The surface that this 66-residue minibinder covered on the Clostridium periplasmic immunogenic protein centred on the edge of a β-strand and the helix beside it. The strand offered backbone hydrogen bonds, the helix carried exposed aspartates, and hydrophobic side chains lay between them. The starting binder paired its first strand with that edge and laid its second helix alongside.

Target sequence: MYNYRYPIDNFDLKKPGNILKVMGEGVVNVKPDIAQVVIGVITENVKLKESQNENTRIVNGIILSLNNMGIKSNDIQTTNYTVRIKNDYVDGKEIFRGYEVSNYLKISVVDIDSVGEVIDVSVDKGANFIDKINFVISDTTKYYNQALKLAIEDAQNKAIIMSSKLKAKVNILPLKIVEKTHISNEFSPSLALKTLNSTPIEAGETSIQALIEAVFVYI

Starting binder: RKFYASINGKRYELLGDLEDIKEVVKEAIRQIPDERAVKVVLRIIKRAVGEKVHEAAIREAIEERQ

Predicted structure:
């Protein structure tokens, strides 16, 4: 007779008892505190080296001016540098127009109210391309920890409500907690833009959510 | 020099006529949820095309939204 060992399912041999298993949700709404903007310098010349040299001169001037207004070099990042041949087509004929040089800077603006001035200075110094403007939260961990506290409180409140209906007493110290947040800190715009000429318009708030599963013991 | 903006991956040339600038304004309102970001884009457009075209484009974009 062969010794064949069945896989043993992990049937829970834990101490049986009166338990409540609940989900808790915590949500924190946060306004972003950092603006990130991508600006660029696009130059064109029939001579590649002249297009590149002009581009570098303008970009360096922008960086110096941003440094002078208090933007640190660590908050200015060159993100994209490309060279492209520009041609026109006239009557099916390809006509060389020159070399286009594009150089992009990502600028992180900690004082979000100064974003407009950052753009103005950059344009005054020769920036002629704007790619994207993002508003981000500098410390998402802080707000997630707050949401996590709220999620635990929500689960405790549910356990109290349920045990009271059962005419039972619940231990608010859970037997088990499982963090169920699936690692996506989903940021949802919480505000709608209603009109451009009506102020204040609700600015985009970001929701940071935590989900937990908790097991409580009642008696 | 030409002036450009990129909204939702699409590049717009900002030296165009009123209809082109109006399209950029409408797309900024539609695609950018943060009002502060919209104000920055509109400020850039104003510098690129001047106040007259800028004001007309905003007025018409708002009227079409309402």

Every structure and every effect on binding described here was predicted by computation, and none was measured. Each variant was compared with the incumbent, the best design up to that point, and all substitutions were in the binder.

I29F changed an isoleucine in the binder's first helix that rested against target L193 and L196. As far as predicted binding went, it was neutral, and the starting design stayed. The phenylalanine had no steady target contact, the pose shifted, and binder L42 lost its contact with target L196. This leucine patch may therefore have contributed little.

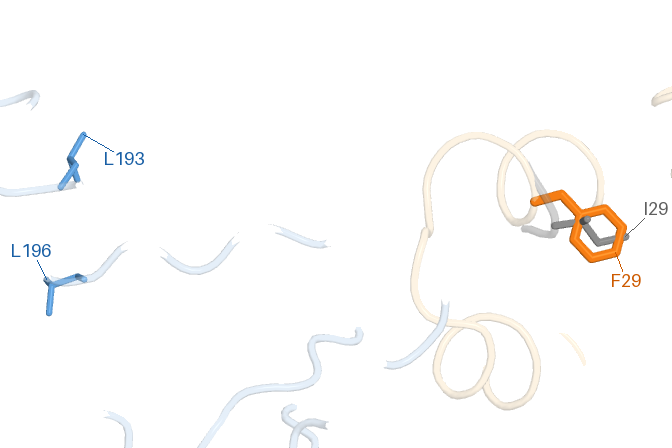
I29F beside target L193 and L196, with the old side chain in gray, the new one in orange and target residues in blue. Each close-up shows one of several predicted models, with close polar atoms joined by dashes; only those that persist from model to model count as bonds in the text.

R1S shortened the binder's N-terminal arginine, which hydrogen-bonded to the backbone of target G126 and lay against G126 and N128. The variant was predicted to bind more loosely and was dropped. It could not be placed on the target with confidence. Serine probably lacked the reach to hold this end of the interface as arginine had.

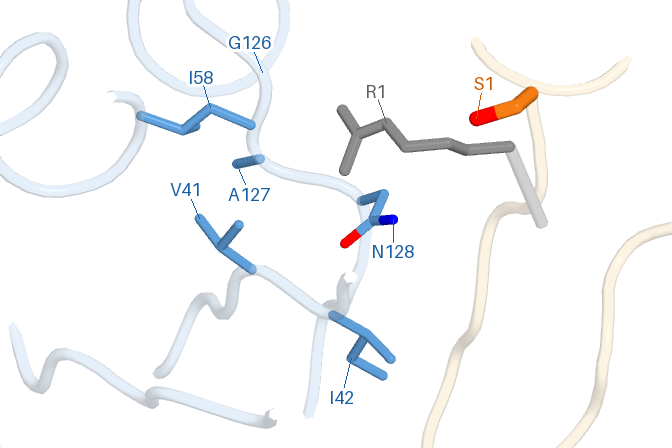
R1S with target residues including G126, A127 and N128.

K2H altered the next loop residue, whose backbone hydrogen-bonded to target N128. Set against the incumbent, its computed binding was judged worse, and no reliable pose emerged. Histidine can make the same backbone bond, so the original contact did not explain the loss.

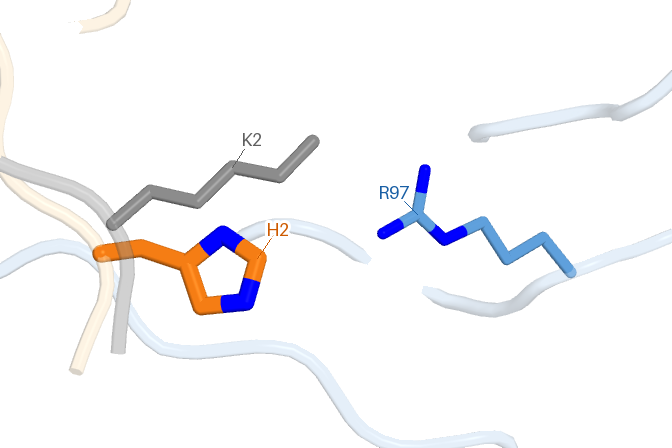
K2H with target R97.

R11Y replaced an arginine on the binder's second strand that hydrogen-bonded to target Y104 and sat near the like charge of target R84. The substitution yielded a looser binder in the prediction, with an uncertain pose. Any relief from repulsion was apparently outweighed by the loss of arginine's charge or hydrogen-bonding geometry.

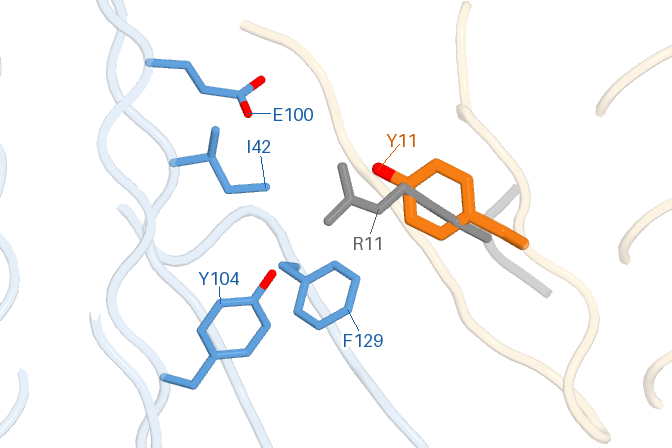
R11Y with target I42, E100, Y104 and F129.

V25L enlarged a valine in the binder's first helix that had no lasting contact with the target. For modelled binding, it was detrimental, and the binder's placement became unreliable. No interface contact accounted for this, though leucine may have disturbed the binder's own packing.

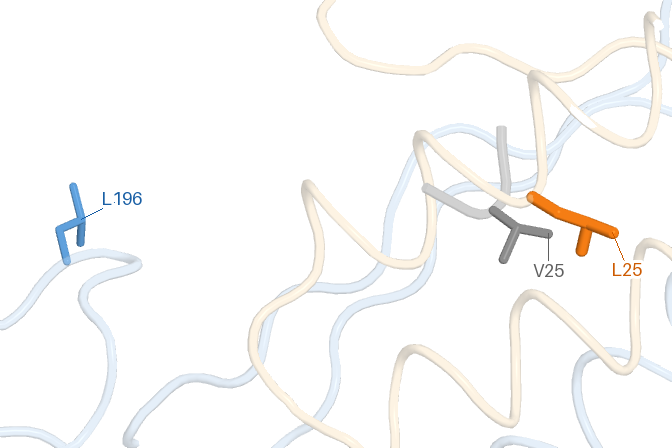
V25L with target L196.

R43N changed an arginine in the binder's second helix that lay over target G116 and formed a salt bridge with target D120. This binder was expected to hold the target more loosely, and it had no dependable pose. Asparagine is short and neutral, so the loss of the salt bridge was a likely cause.

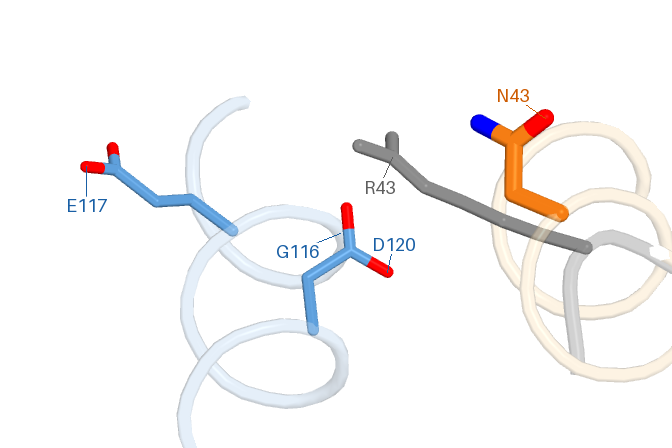
R43N with target G116, E117 and D120.

V41M lengthened a valine in the same helix that only grazed target I133. Its predicted binding was judged better, and it became the incumbent. Methionine made only glancing contact with target I130, D131 and K132, but the pose shifted and binder F3 came to rest on target I130. Binder I29, L42 and R47 lost contact with target L193, L196 and V123, respectively. The benefit may have come from reseating the binder along the target strand more than from methionine's own contacts.

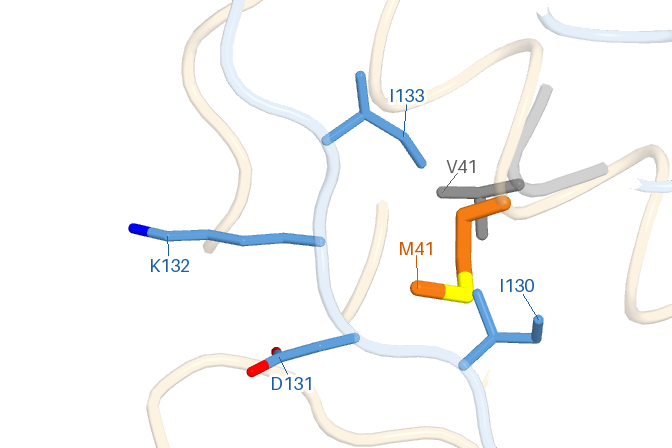
V41M with target I130, D131, K132 and I133.

R47K, made on the V41M design, exchanged a second-helix arginine that leaned on target D120 and formed salt bridges with both D120 and D124. It yielded a binder computed to be equivalent to the incumbent, so arginine stayed. Lysine packed against target D120 and V123 and kept only the bridge to D124. A flexible positive side chain reaching that aspartate seemed to be enough.

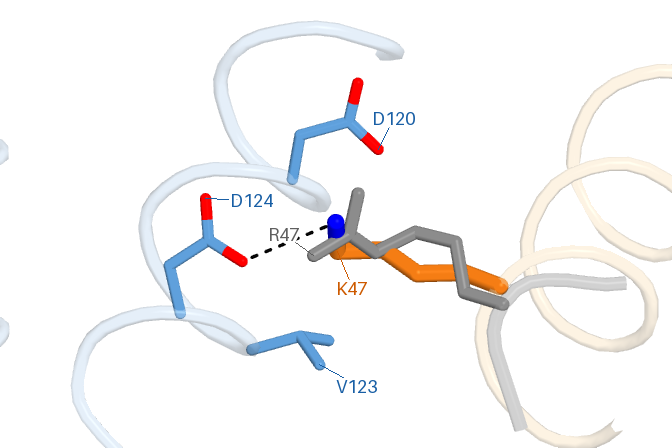
R47K with target D120, V123 and D124.

R11D reversed the charge of the second-strand arginine, which in this incumbent formed a salt bridge with target E100 while still bonding to Y104 and lying near R84. The predicted effect on binding was strongly detrimental, and no trustworthy pose was found. Aspartate might have complemented target R84, but it is short and would repel E100. Together with the smaller loss for tyrosine, this suggested that the site preferred a long, positive side chain.

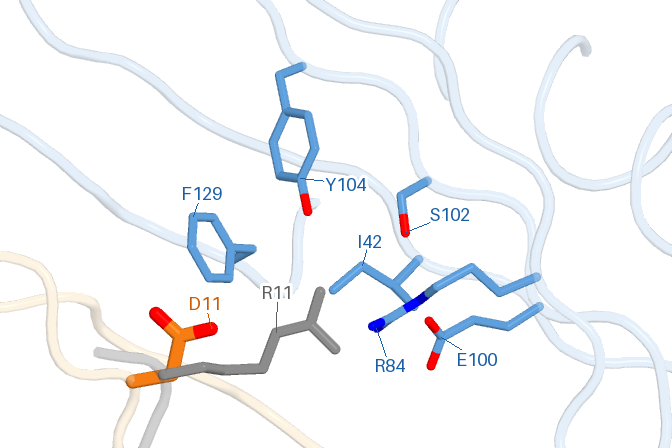
R11D with target residues including R84, E100 and Y104.

M41R put a charge in place of the binder methionine that brushed target I130, D131 and K132. The variant was modelled as binding more loosely, and its position on the target was unresolved. Valine and methionine are both nonpolar, and arginine was probably costly to shield from water beside the target's isoleucines.

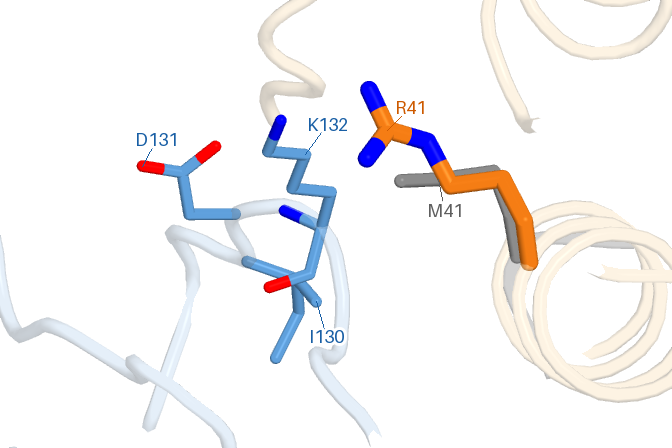
M41R laid onto the earlier design's pose, with target I130, D131 and K132.

R65L replaced an arginine in the binder's third helix that had touched target L193 at the start but had no steady partner in the incumbent. Its computed binding was judged better, making V41M+R65L the incumbent. Leucine also had no steady target contact, and binder D34 lost its packing against target F135. The contacts did not explain the gain, which may have arisen within the binder's fold.

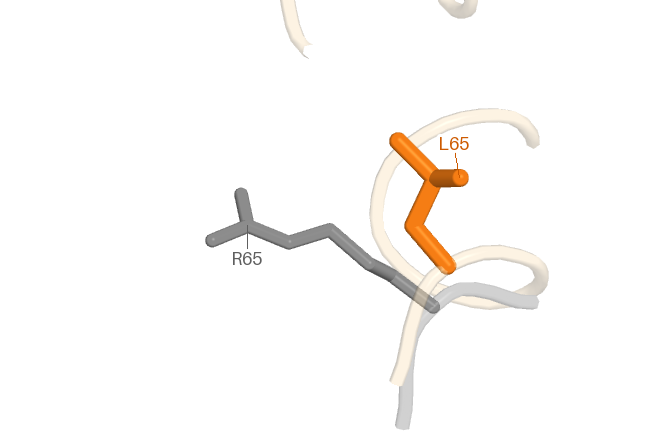
R65L, with no target residue close enough to be drawn.

D34L changed the loop aspartate just ahead of the binder's second helix, which now only skimmed target F135. It yielded a far looser binder in the prediction. Leucine did pack against F135, but the pose shifted, binder R36 lost target G204, and binder A37 lost target I133. An aspartate in such a position often caps the helix, so the new hydrophobic contact may have come at the cost of local structure.

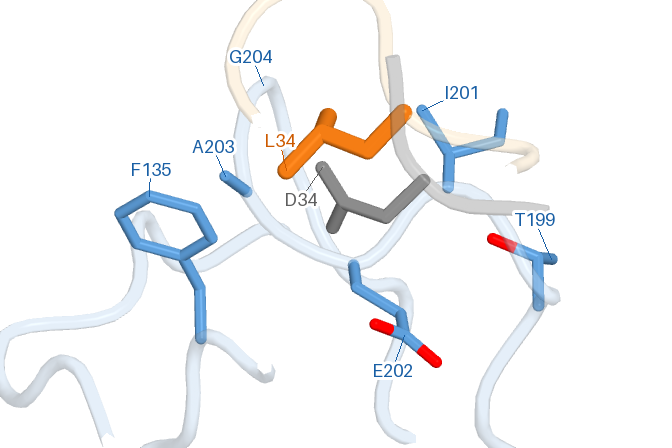
D34L with target residues including F135, I201 and G204.

R47W put an aromatic ring in place of the binder arginine that touched target D120 and V123 and bridged to D120 and D124. In terms of expected binding, it was highly detrimental. Tryptophan kept only the V123 contact, although binder D34 regained target F135. Since lysine had been tolerated, the likely fault was the loss of positive charge facing the aspartates, perhaps compounded by bulk.

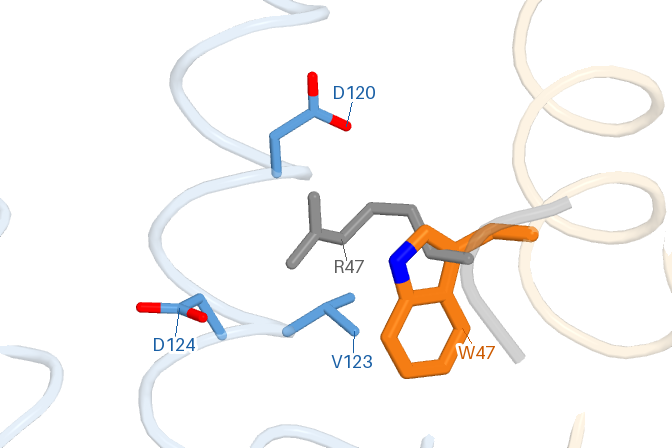
R47W with target D120, V123 and D124.

F3M replaced a phenylalanine in the binder's N-terminal loop that sat against target V123 and N128. The variant was predicted to bind much like the incumbent and was not carried forward. Methionine kept both contacts and added target I130, suggesting that a sizeable nonpolar side chain served here with or without a ring.

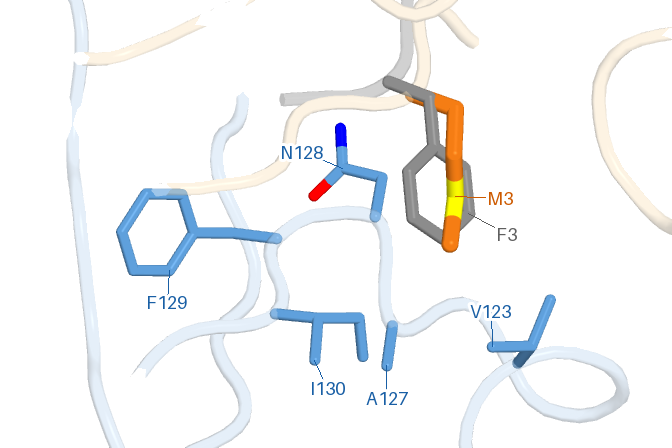
F3M with target residues including V123, N128 and I130.

A5S added a hydroxyl to an alanine on the binder's first strand that lightly touched target I130. Compared with the incumbent, its modelled binding was judged far worse. Serine hydrogen-bonded to the I130 backbone, and binder S6 gained a backbone bond with target K132. However, binder R1 lost a bond to the backbone of target I42, and binder A37 lost target I133. A polar group in this hydrophobic setting may have cost more than the added hydrogen bonds returned.

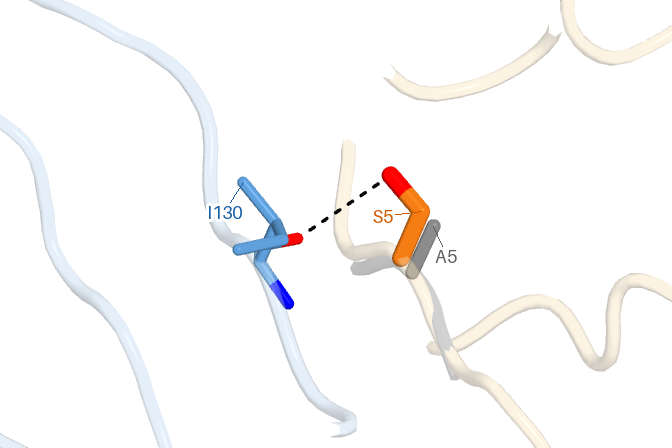
A5S with target I130.

K2T placed a β-branched residue at the binder position whose backbone bonded to target N128. It yielded a binder of about equal predicted strength, and lysine was retained. Threonine preserved the bond, while binder F3 picked up target F129 and binder I29 regained target L193. Lysine's charge thus seemed dispensable, and the earlier loss with histidine may have reflected that side chain's shape or the different incumbent.

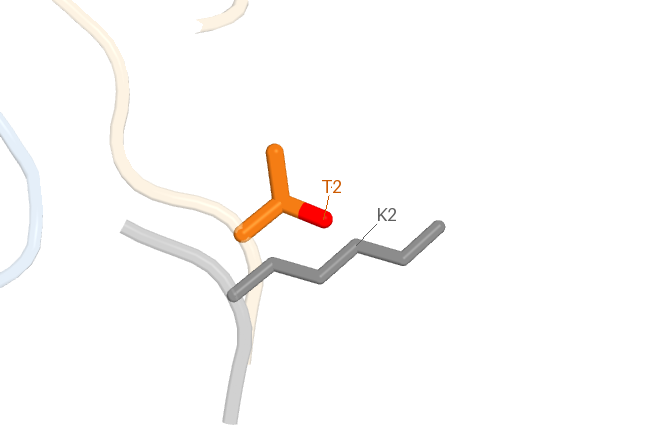
K2T, with no target residue near enough to be shown.

I44F enlarged an isoleucine in the binder's second helix that rested on target I119 and I130. For predicted binding, it was strongly beneficial, and the variant became the incumbent. Phenylalanine kept both contacts and also reached target V123, N128 and F129. Binder R1 traded its contacts with target I42 and N128 for a bond to the V123 backbone and packing on G126. Binder K2 gained a salt bridge with target E44, and binder R47 no longer packed against target D120. The ring probably filled the space between the target's helix and strand more completely than isoleucine had.

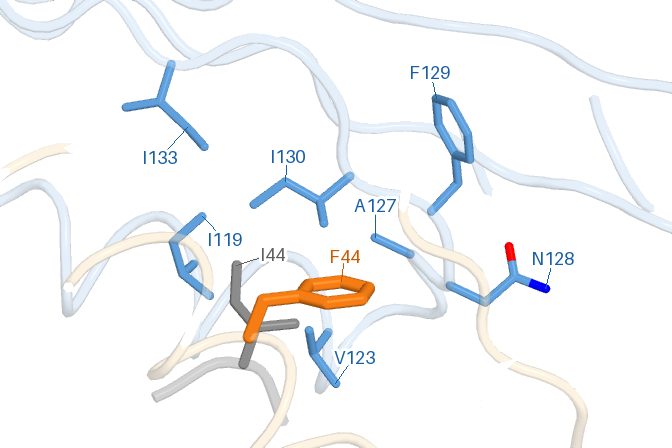
I44F with target residues including I119, V123, N128, F129 and I130.

The best design overall was V41M+I44F+R65L, which had a confidently modelled interface and was predicted to bind far better than the start.

Final binder: RKFYASINGKRYELLGDLEDIKEVVKEAIRQIPDERAVKVMLRFIKRAVGEKVHEAAIREAIEELQ

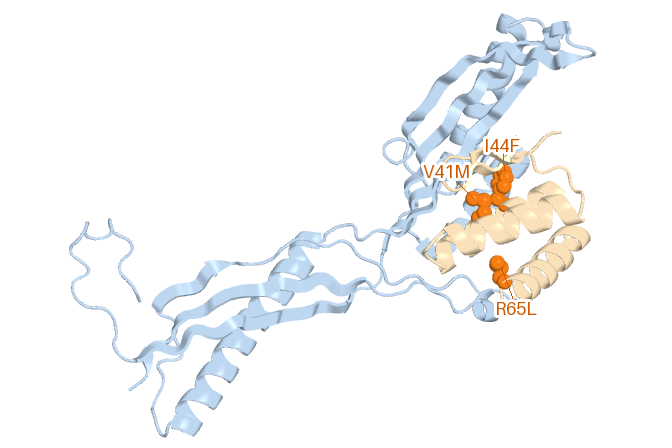
The final complex, with the target in pale blue, the binder in pale orange and the side chains changed by V41M+I44F+R65L as orange spheres.

The predictions favored a binder that paired with the target's strand edge and filled the hydrophobic space beside it. Binder Y4 and S6 made the backbone bonds to target N128 and I130. On the second helix, binder A37, V40, M41 and F44 covered the patch around target I119, I130 and I133, while binder R36 reached target F135 and the loop from I201 to G204. Among the residues tried in the binder, phenylalanine was preferred at 44, methionine at 41 and alanine at 5, and position 3 accepted either phenylalanine or methionine. Leucine was favored at 65 for no reason evident at the interface.

Around that core, the predictions favored long, positive binder side chains: R11 facing target E100, R43 facing target D120, arginine or lysine at 47 facing target D124, and R1 reaching the target backbone. They disfavored removing those charges, placing serine at binder position 5 or arginine at 41, and exchanging the loop aspartate at 34 for leucine. Histidine at 2 and leucine at 25 also fared worse. A new contact alone was a poor guide, since A5S and D34L each made one, displaced others and sharply weakened predicted binding.